# Nanobody mutations against a TRAM domain-containing protein

Target, a TRAM domain-containing protein from Bacillales: MVKTGQTVPLKIKRLGINGEGIGYFKRLIIFVPYALPKEEVLVKITKATPRYAEGELIKVKKTSKDRVVAPCPVYYECGGCQLQHLA

Starting nanobody, numbered sequentially: QVQLQESGGGLVQAGGSLRLSCAASGSDEIFNFMDWDRQAPGKQRELVATIDDDGDPDYADSVKGRFTISRDNAKNTVYLQMNSLKPEDTAVYYCNAFLLDEYNRLYDYWGQGTQVTVSS

Structure prediction before any mutation:
Amino acid sequence: MVKTGQTVPLKIKRLGINGEGIGYFKRLIIFVPYALPKEEVLVKITKATPRYAEGELIKVKKTSKDRVVAPCPVYYECGGCQLQHLA
Amino acid sequence: QVQLQESGGGLVQAGGSLRLSCAASGSDEIFNFMDWDRQAPGKQRELVATIDDDGDPDYADSVKGRFTISRDNAKNTVYLQMNSLKPEDTAVYYCNAFLLDEYNRLYDYWGQGTQVTVSS
Repeated sequence: MVKTGQTVPLKIKRLGINGEGIGYFKRLIIFVPYALPKEEVLVKITKATPRYAEGELIKVKKTSKDRVVAPCPVYYECGGCQLQHLA
Repeated sequence: QVQLQESGGGLVQAGGSLRLSCAASGSDEIFNFMDWDRQAPGKQRELVATIDDDGDPDYADSVKGRFTISRDNAKNTVYLQMNSLKPEDTAVYYCNAFLLDEYNRLYDYWGQGTQVTVSS
């Protein structure tokens, strides 16, 4: 079980409908805004229920290739690349 | 309409083995988790083992090294191999399947349970 304020390491598996990262901790689904698939992150739990939790992204320990590969000139020209999460 | 059907329970002597199965019908979905929980008389239901959609398992400390969870996604079935059984493993074992769909809706499905009894 996780508790609000607890810090957990997490691997992000996919994005949810609102663009948030989704990862697993045991049998718990954790939603993490601004995290990208395949990233390994450190998350502070902000809400905990028996079935899911929400977390604040503290640190990206291993970044996604997609985060690194999205250059700024393409972003400026496309204007709509919101899911790339530029730092 | 998703239905979970457990099988493989029964009576076994301590030190013996059983293999539980749970088949999901009514959906072709790959569940995010498929789990085994158990409830002994007078005790709360507890997680025994869980396996995610990548095949990564996790176990309660009381069963580590004795039980093995696995799943066959083509058959939409989860298994629990129970070795070195002890009288304290006596319980009703429940299959659980959990789905987070693409709209962030949560679905939690439970089987009716199968009795496992381990005699001294």

Nothing here is measured: all structures and binding effects are computed predictions.

## 1. D58Y and D108N

What do D58Y and D108N together do to binding?

Prediction: They weaken it greatly. Binder D58 in CDR2 only grazes target K26, while D108 in CDR3 forms a salt bridge with target R51. The variant has no reliable pose. Losing the charge that pairs with R51 is a plausible cause, though neither mutation is isolated.

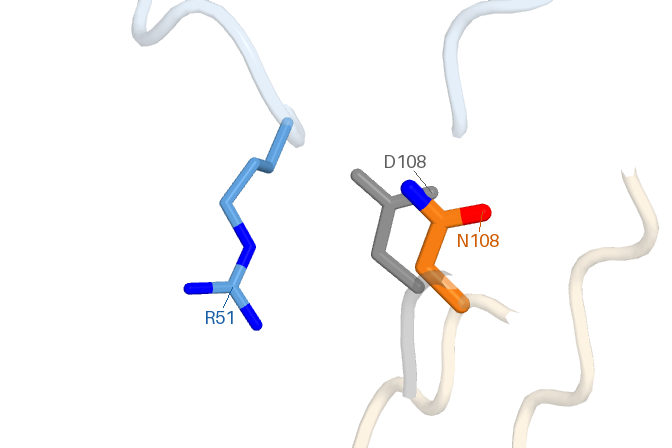
D108N beside target R51, with the old side chain gray, the new one orange and target residues blue. Only one of the repeated predictions is pictured each time, with dashes for its possible hydrogen bonds; the description keeps to bonds found in a majority of the models.

## 2. D53R and D108W

Are D53R and D108W deleterious to binding?

Prediction: Yes, severely. Binder D53 in CDR2 rests against target Y24 and hydrogen-bonds to it, and D108 pairs with target R51. Replacing these small acids with bulky residues, one of them positive, probably suits this basic surface poorly. No dependable pose emerges.

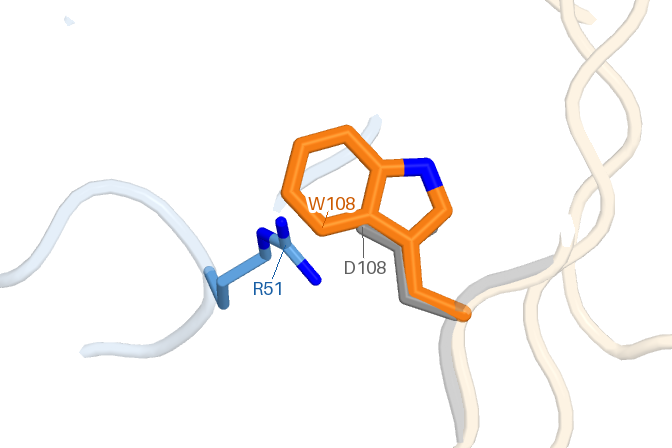
D108W near target R51, with the variant overlaid on the earlier design's pose.

## 3. L100E

Does L100E reduce the binder's affinity for the target?

Prediction: Yes, sharply. Binder L100 in CDR3 lies against target I22, I29 and F31, with a backbone hydrogen bond to R14. The variant cannot be placed with confidence, probably because glutamate would shed water to enter this hydrophobic patch and gain little in return.

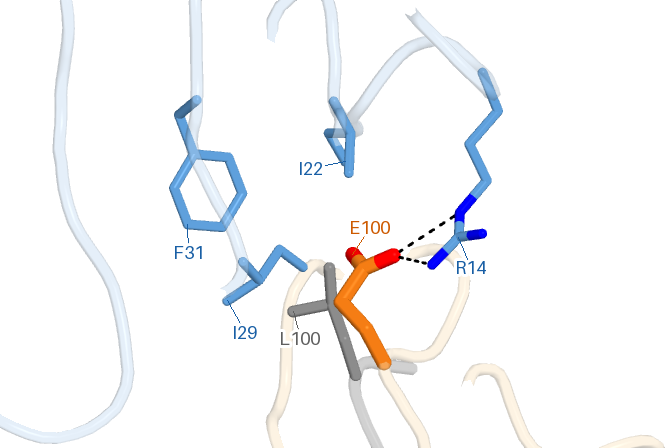
L100E with target R14, I22, I29 and F31.

## 4. D53L and D101E

Can the D53L and D101E variant out-bind the incumbent, still the starting design?

Prediction: No, it falls far short. Leucine cannot make binder D53's side-chain hydrogen bond to target Y24, while D101 in CDR3 merely brushes target R14. Position 53 is the likelier cause, but the pose is too uncertain to tell.

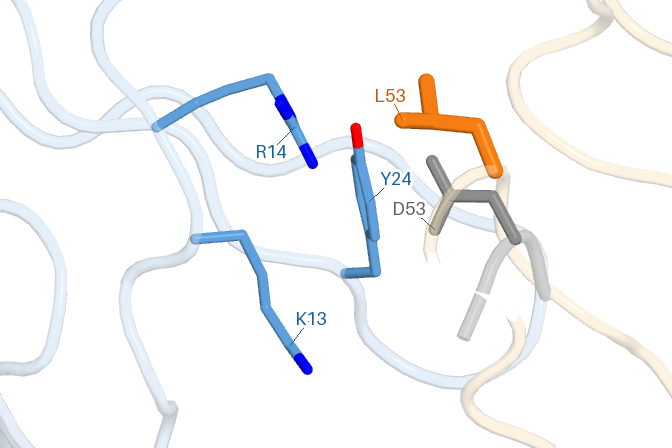
D53L with target K13, R14 and Y24.

## 5. F33R and F98I

Do F33R and F98I represent an improvement in binding?

Prediction: No, a large regression. Binder F33 in CDR1 nestles against target Y24, R27, L28 and I29, and F98 in CDR3 meets target I29 and R51. No trustworthy pose remains. Arginine near target R27 may be repelled, although both aromatic rings are lost together.

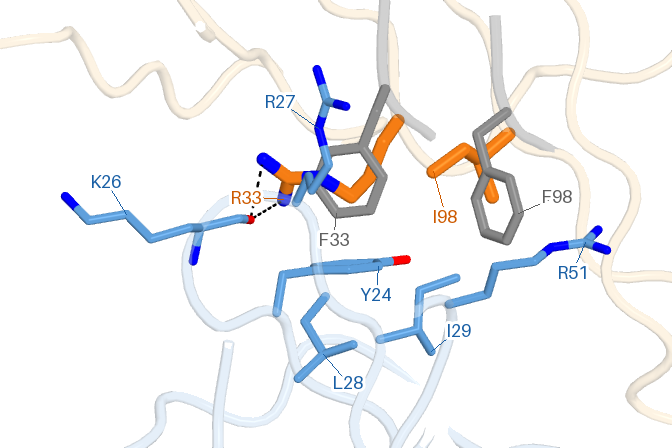
F33R and F98I with target Y24, K26, R27, L28, I29 and R51.

## 6. F33G

Does F33G improve binding, or is it a liability?

Prediction: It's a liability. Glycine keeps no steady contact where the ring met target Y24, R27, L28 and I29. Binder F98 picks up target Y24 and R27, and binder L106 reaches I29, but binder L47 loses R27 and D53 loses Y24. The rearrangement apparently cannot replace the ring.

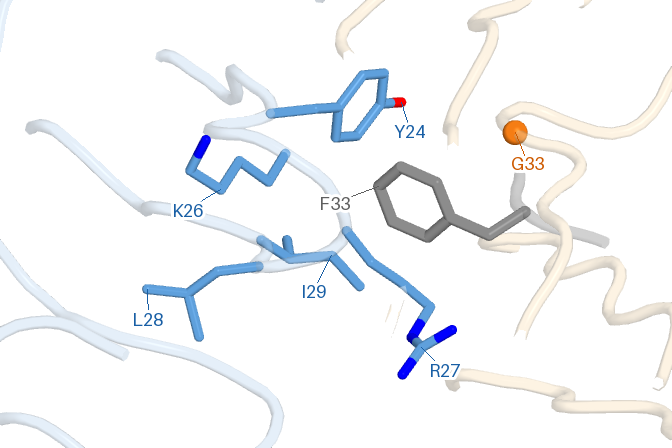
F33G with target Y24, K26, R27, L28 and I29.

## 7. N96D and D101E

What do N96D and D101E do to binding?

Prediction: They weaken it drastically. These CDR3 residues hardly reach the target, N96 skimming its R27 and D101 its R14. The variant has no credible pose, and such faint contacts do not explain the loss.

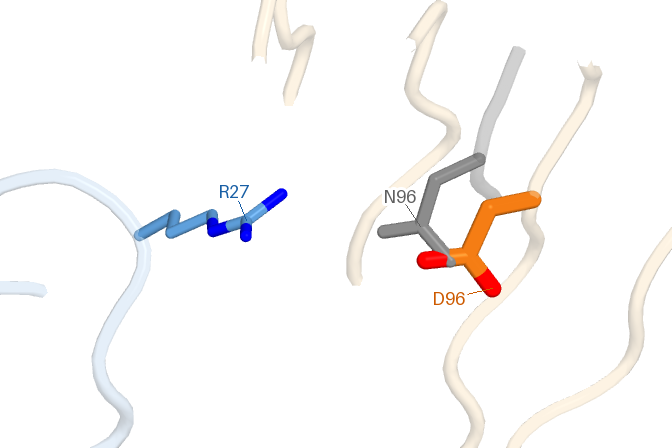
N96D near target R27.

## 8. F33L and N96M

Are F33L and N96M deleterious to binding?

Prediction: Yes, deleterious. Binder L33 keeps target Y24 and R27 but misses L28 and I29, while M96 stays marginal to target R27. Binder T50 gains target K26, but D53 loses target Y24 and binder N104 slips off target I17. Leucine may fill the ring's space incompletely, though M96 could contribute.

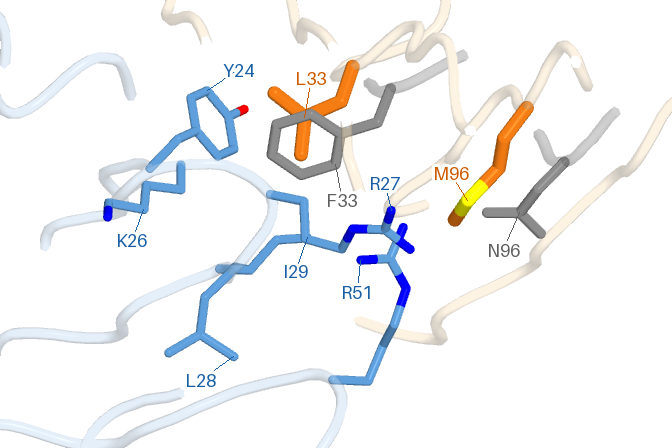
F33L and N96M with target Y24, K26, R27, L28, I29 and R51.

## 9. F98L and N104D

Do F98L and N104D reduce affinity for the target?

Prediction: No, they raise it, and this variant becomes the incumbent. Binder L98 retains target I29 and R51. In CDR3, N104 touched target I17 and hydrogen-bonded to E20, whereas D104 lies against G16, I17 and F31 and accepts a hydrogen bond from the I17 backbone. That closer fit may offset the like charge of nearby target E20, but either mutation could supply the gain.

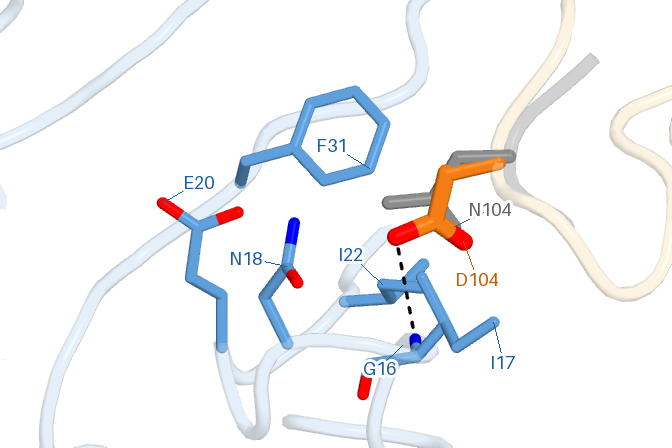
N104D with target G16, I17, N18, E20, I22 and F31.

## 10. N32V and D53W

Can the N32V and D53W variant out-bind the new incumbent?

Prediction: No, it falls well behind, with no reliable pose. Binder N32 in CDR1 hydrogen-bonds to target Y24 and touches I29. Binder D53 also bonds to Y24 and now pairs with target K13. These hydrophobic replacements probably disrupt the polar network around Y24.

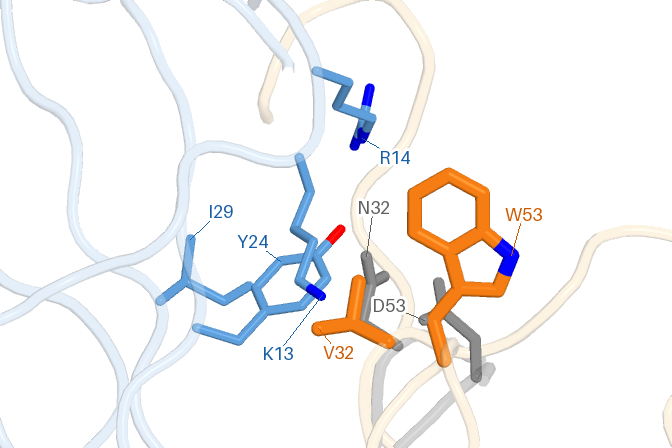
N32V and D53W with target K13, R14, Y24 and I29.

## 11. D54Y and L100Q

Do D54Y and L100Q represent an improvement in binding?

Prediction: No, a major regression. Binder D54 in CDR2 gives up the charge that pairs with target K13, and L100 turns polar where it faces target I22, I29 and F31. Either could explain why no convincing pose is found.

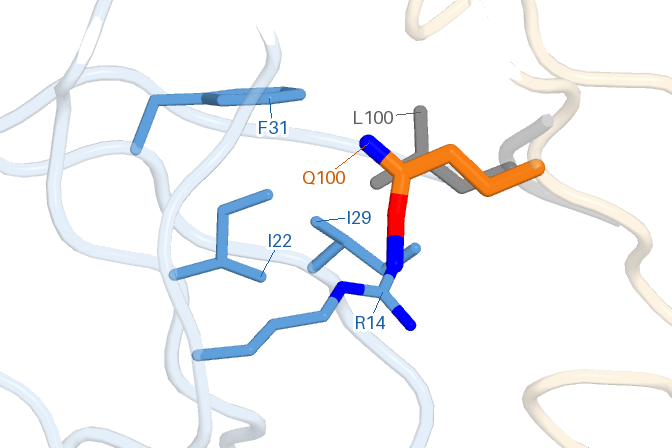
L100Q with target R14, I22, I29 and F31.

## 12. D52N and D104N

Do D52N and D104N improve binding, or are they a liability?

Prediction: Neither; the pair is about neutral and is not kept. Binder N52 in CDR2 leans on target Y24 as D52 did. N104 trades the target's G16, F31 and I17 backbone for its former hydrogen bond to E20. Both effects may be small, or they may cancel.

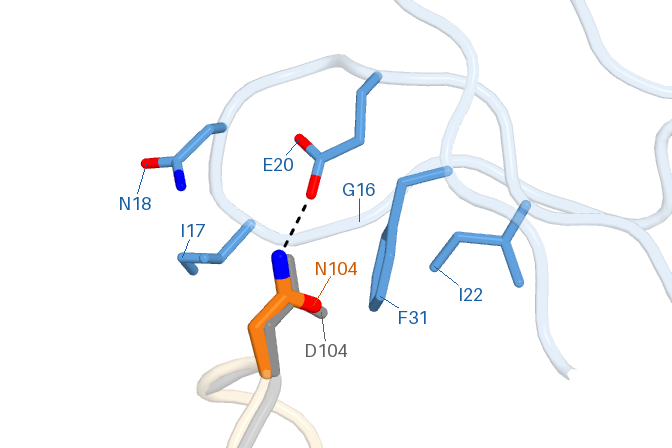
D104N with target G16, I17, N18, E20, I22 and F31.

## 13. D58Y and D108E

What do D58Y and D108E do to binding?

Prediction: They strengthen it, and both join the incumbent. Binder Y58 lies against target K26, which aspartate scarcely reached; a ring suits lysine's long hydrocarbon stem. E108 preserves the salt bridge with target R51. Their shares of the gain are unresolved, but D58Y also appeared in variant 1, which points suspicion there toward D108N.

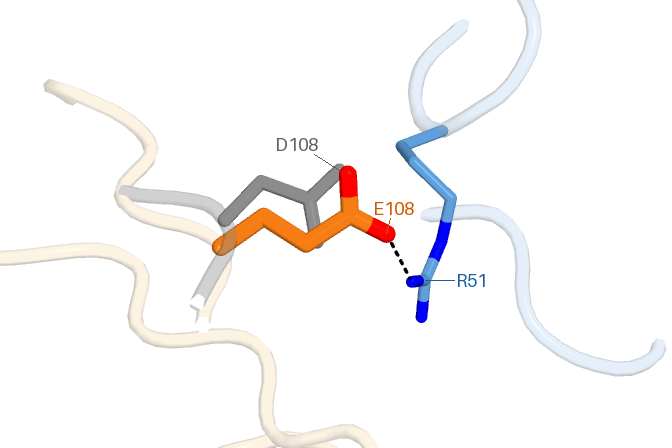
D108E beside target R51.

## 14. D52R

Is D52R deleterious to binding?

Prediction: Yes, strongly. In this incumbent, binder D52 forms a salt bridge with target K13. Arginine still touches target Y24 but brings a positive charge close to K13, while binder D53 loses Y24 and N32 loses target I29. Repulsion and bulk probably unsettle the neighboring contacts.

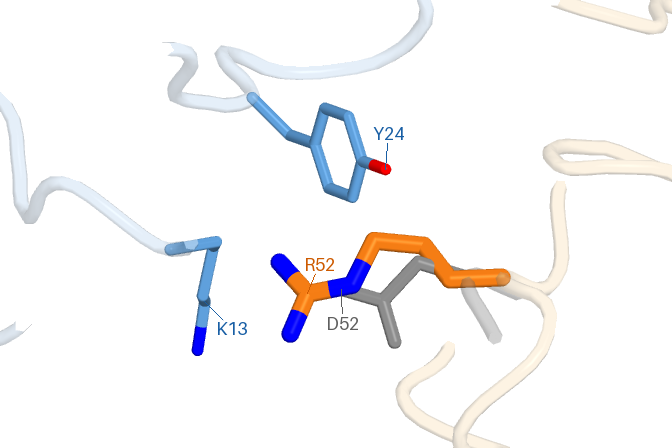
D52R with target K13 and Y24.

## 15. Y58F

Does Y58F reduce affinity for the target?

Prediction: No, it leaves it about as is. Binder F58 sits against target K26 as tyrosine does, suggesting that the hydroxyl is dispensable. Binder D53 gains a salt bridge with target K13 without evident benefit, and the incumbent keeps Y58.

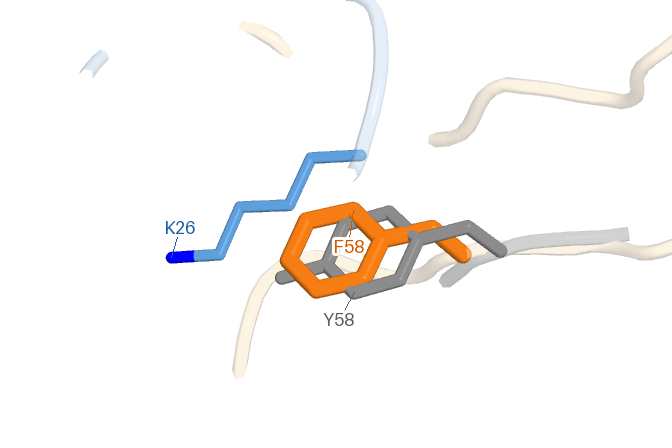
Y58F beside target K26.

## 16. E102M

Can the E102M variant out-bind the incumbent?

Prediction: No, it roughly ties and is not adopted. Binder position 102 in CDR3 only skirts target I17 with either residue, so its chemistry probably matters little.

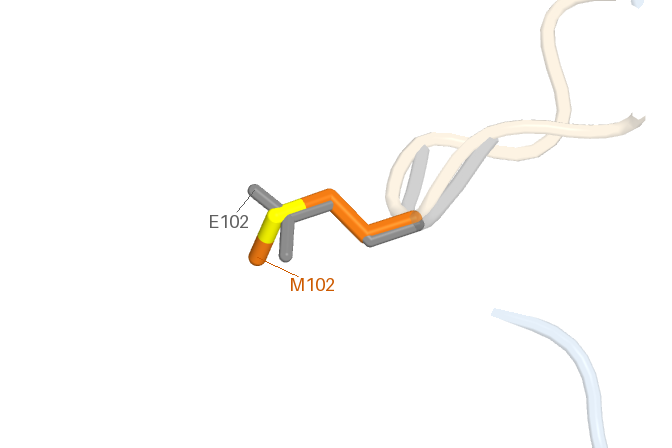
E102M with the old binder overlaid on the new pose and no target residue near enough to draw.

## 17. D35Y

Does D35Y represent an improvement in binding?

Prediction: No, a steep regression. Binder D35 in CDR1 forms salt bridges with target R27 and R51. Tyrosine removes that charge and adds bulk between the arginines, which probably explains the lack of a dependable pose.

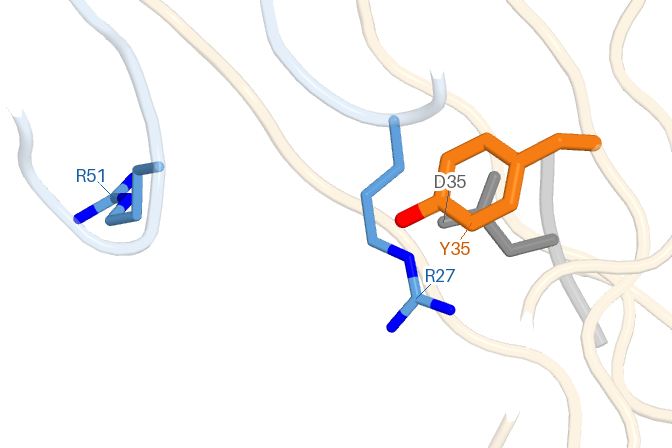
D35Y with target R27 and R51.

## 18. F33W and D54Y

Do F33W and D54Y improve binding, or are they a liability?

Prediction: They are a serious liability, leaving the pose unresolved. Binder F33 fits against target Y24, K26, R27, L28 and I29, where tryptophan may be too large. D54Y also removes a partner for target K13, so the cause is ambiguous.

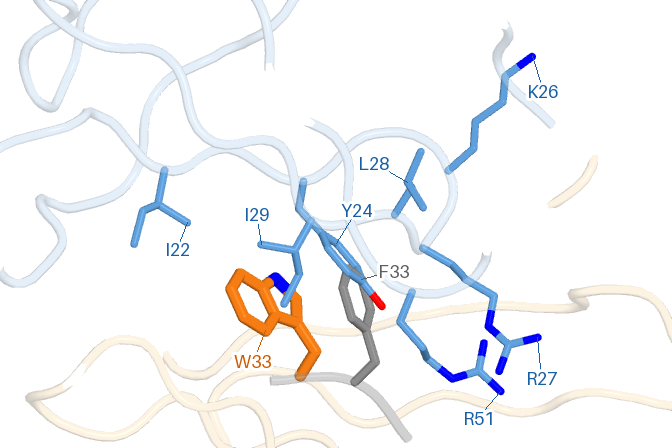
F33W with target I22, Y24, K26, R27, L28, I29 and R51.

## 19. D52N

What does D52N alone do to binding?

Prediction: It strengthens binding and is kept. Binder N52 stays against target Y24 and gives up the salt bridge with K13, which binder D53 takes up. Binder D104 also no longer sits close to target E20. Asparagine may ease crowding among the CDR2 acids without arginine's bulk or positive charge. The tie in variant 12 involved D104N too, on a different background.

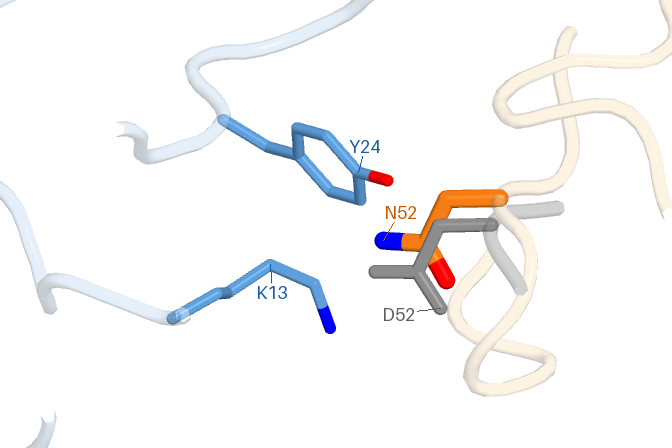
D52N with target K13 and Y24.

## What this target wants from a binder

The best design carries D52N, D58Y, F98L, N104D and D108E. It is predicted to bind far better than the start, with a confidently modelled interface.

Final sequence: QVQLQESGGGLVQAGGSLRLSCAASGSDEIFNFMDWDRQAPGKQRELVATINDDGDPYYADSVKGRFTISRDNAKNTVYLQMNSLKPEDTAVYYCNALLLDEYDRLYEYWGQGTQVTVSS

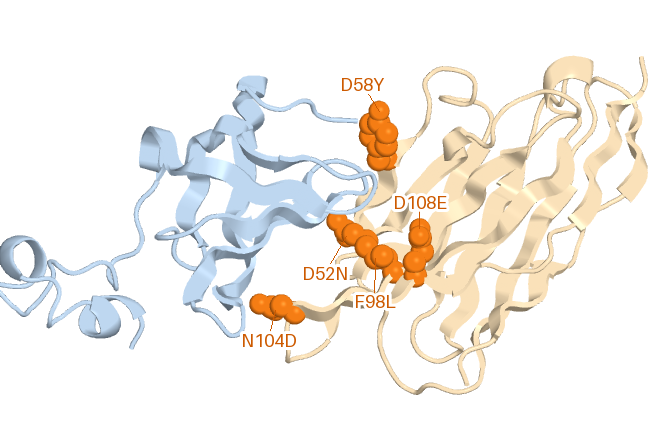
The final complex, with the target pale blue, the binder pale orange and side chains that differ from the start as orange spheres.

The predictions favor a hydrophobic core bordered by well-placed acids. Binder F33 covers target Y24 and the K26 to I29 stretch, and L100 covers target I22, I29 and F31. Binder D35 pairs with target R27 and R51, framework D37 with R27, E108 with R51, and D53 and D54 with K13. Binder N32 and D53 hydrogen-bond to target Y24.

More acid is not always favored, since neutral asparagine does better at binder position 52. The models also accommodate an aromatic ring at 58, leucine at 98 and aspartate at 104 against the target's I17 backbone, though each arrived with another mutation.

The clearest predicted penalties come from removing the ring at binder position 33, putting glutamate at 100, replacing D35 with tyrosine or placing arginine at 52. Replacing D53, D54 or the acid at 108 also looks risky, but that evidence comes only from paired mutations.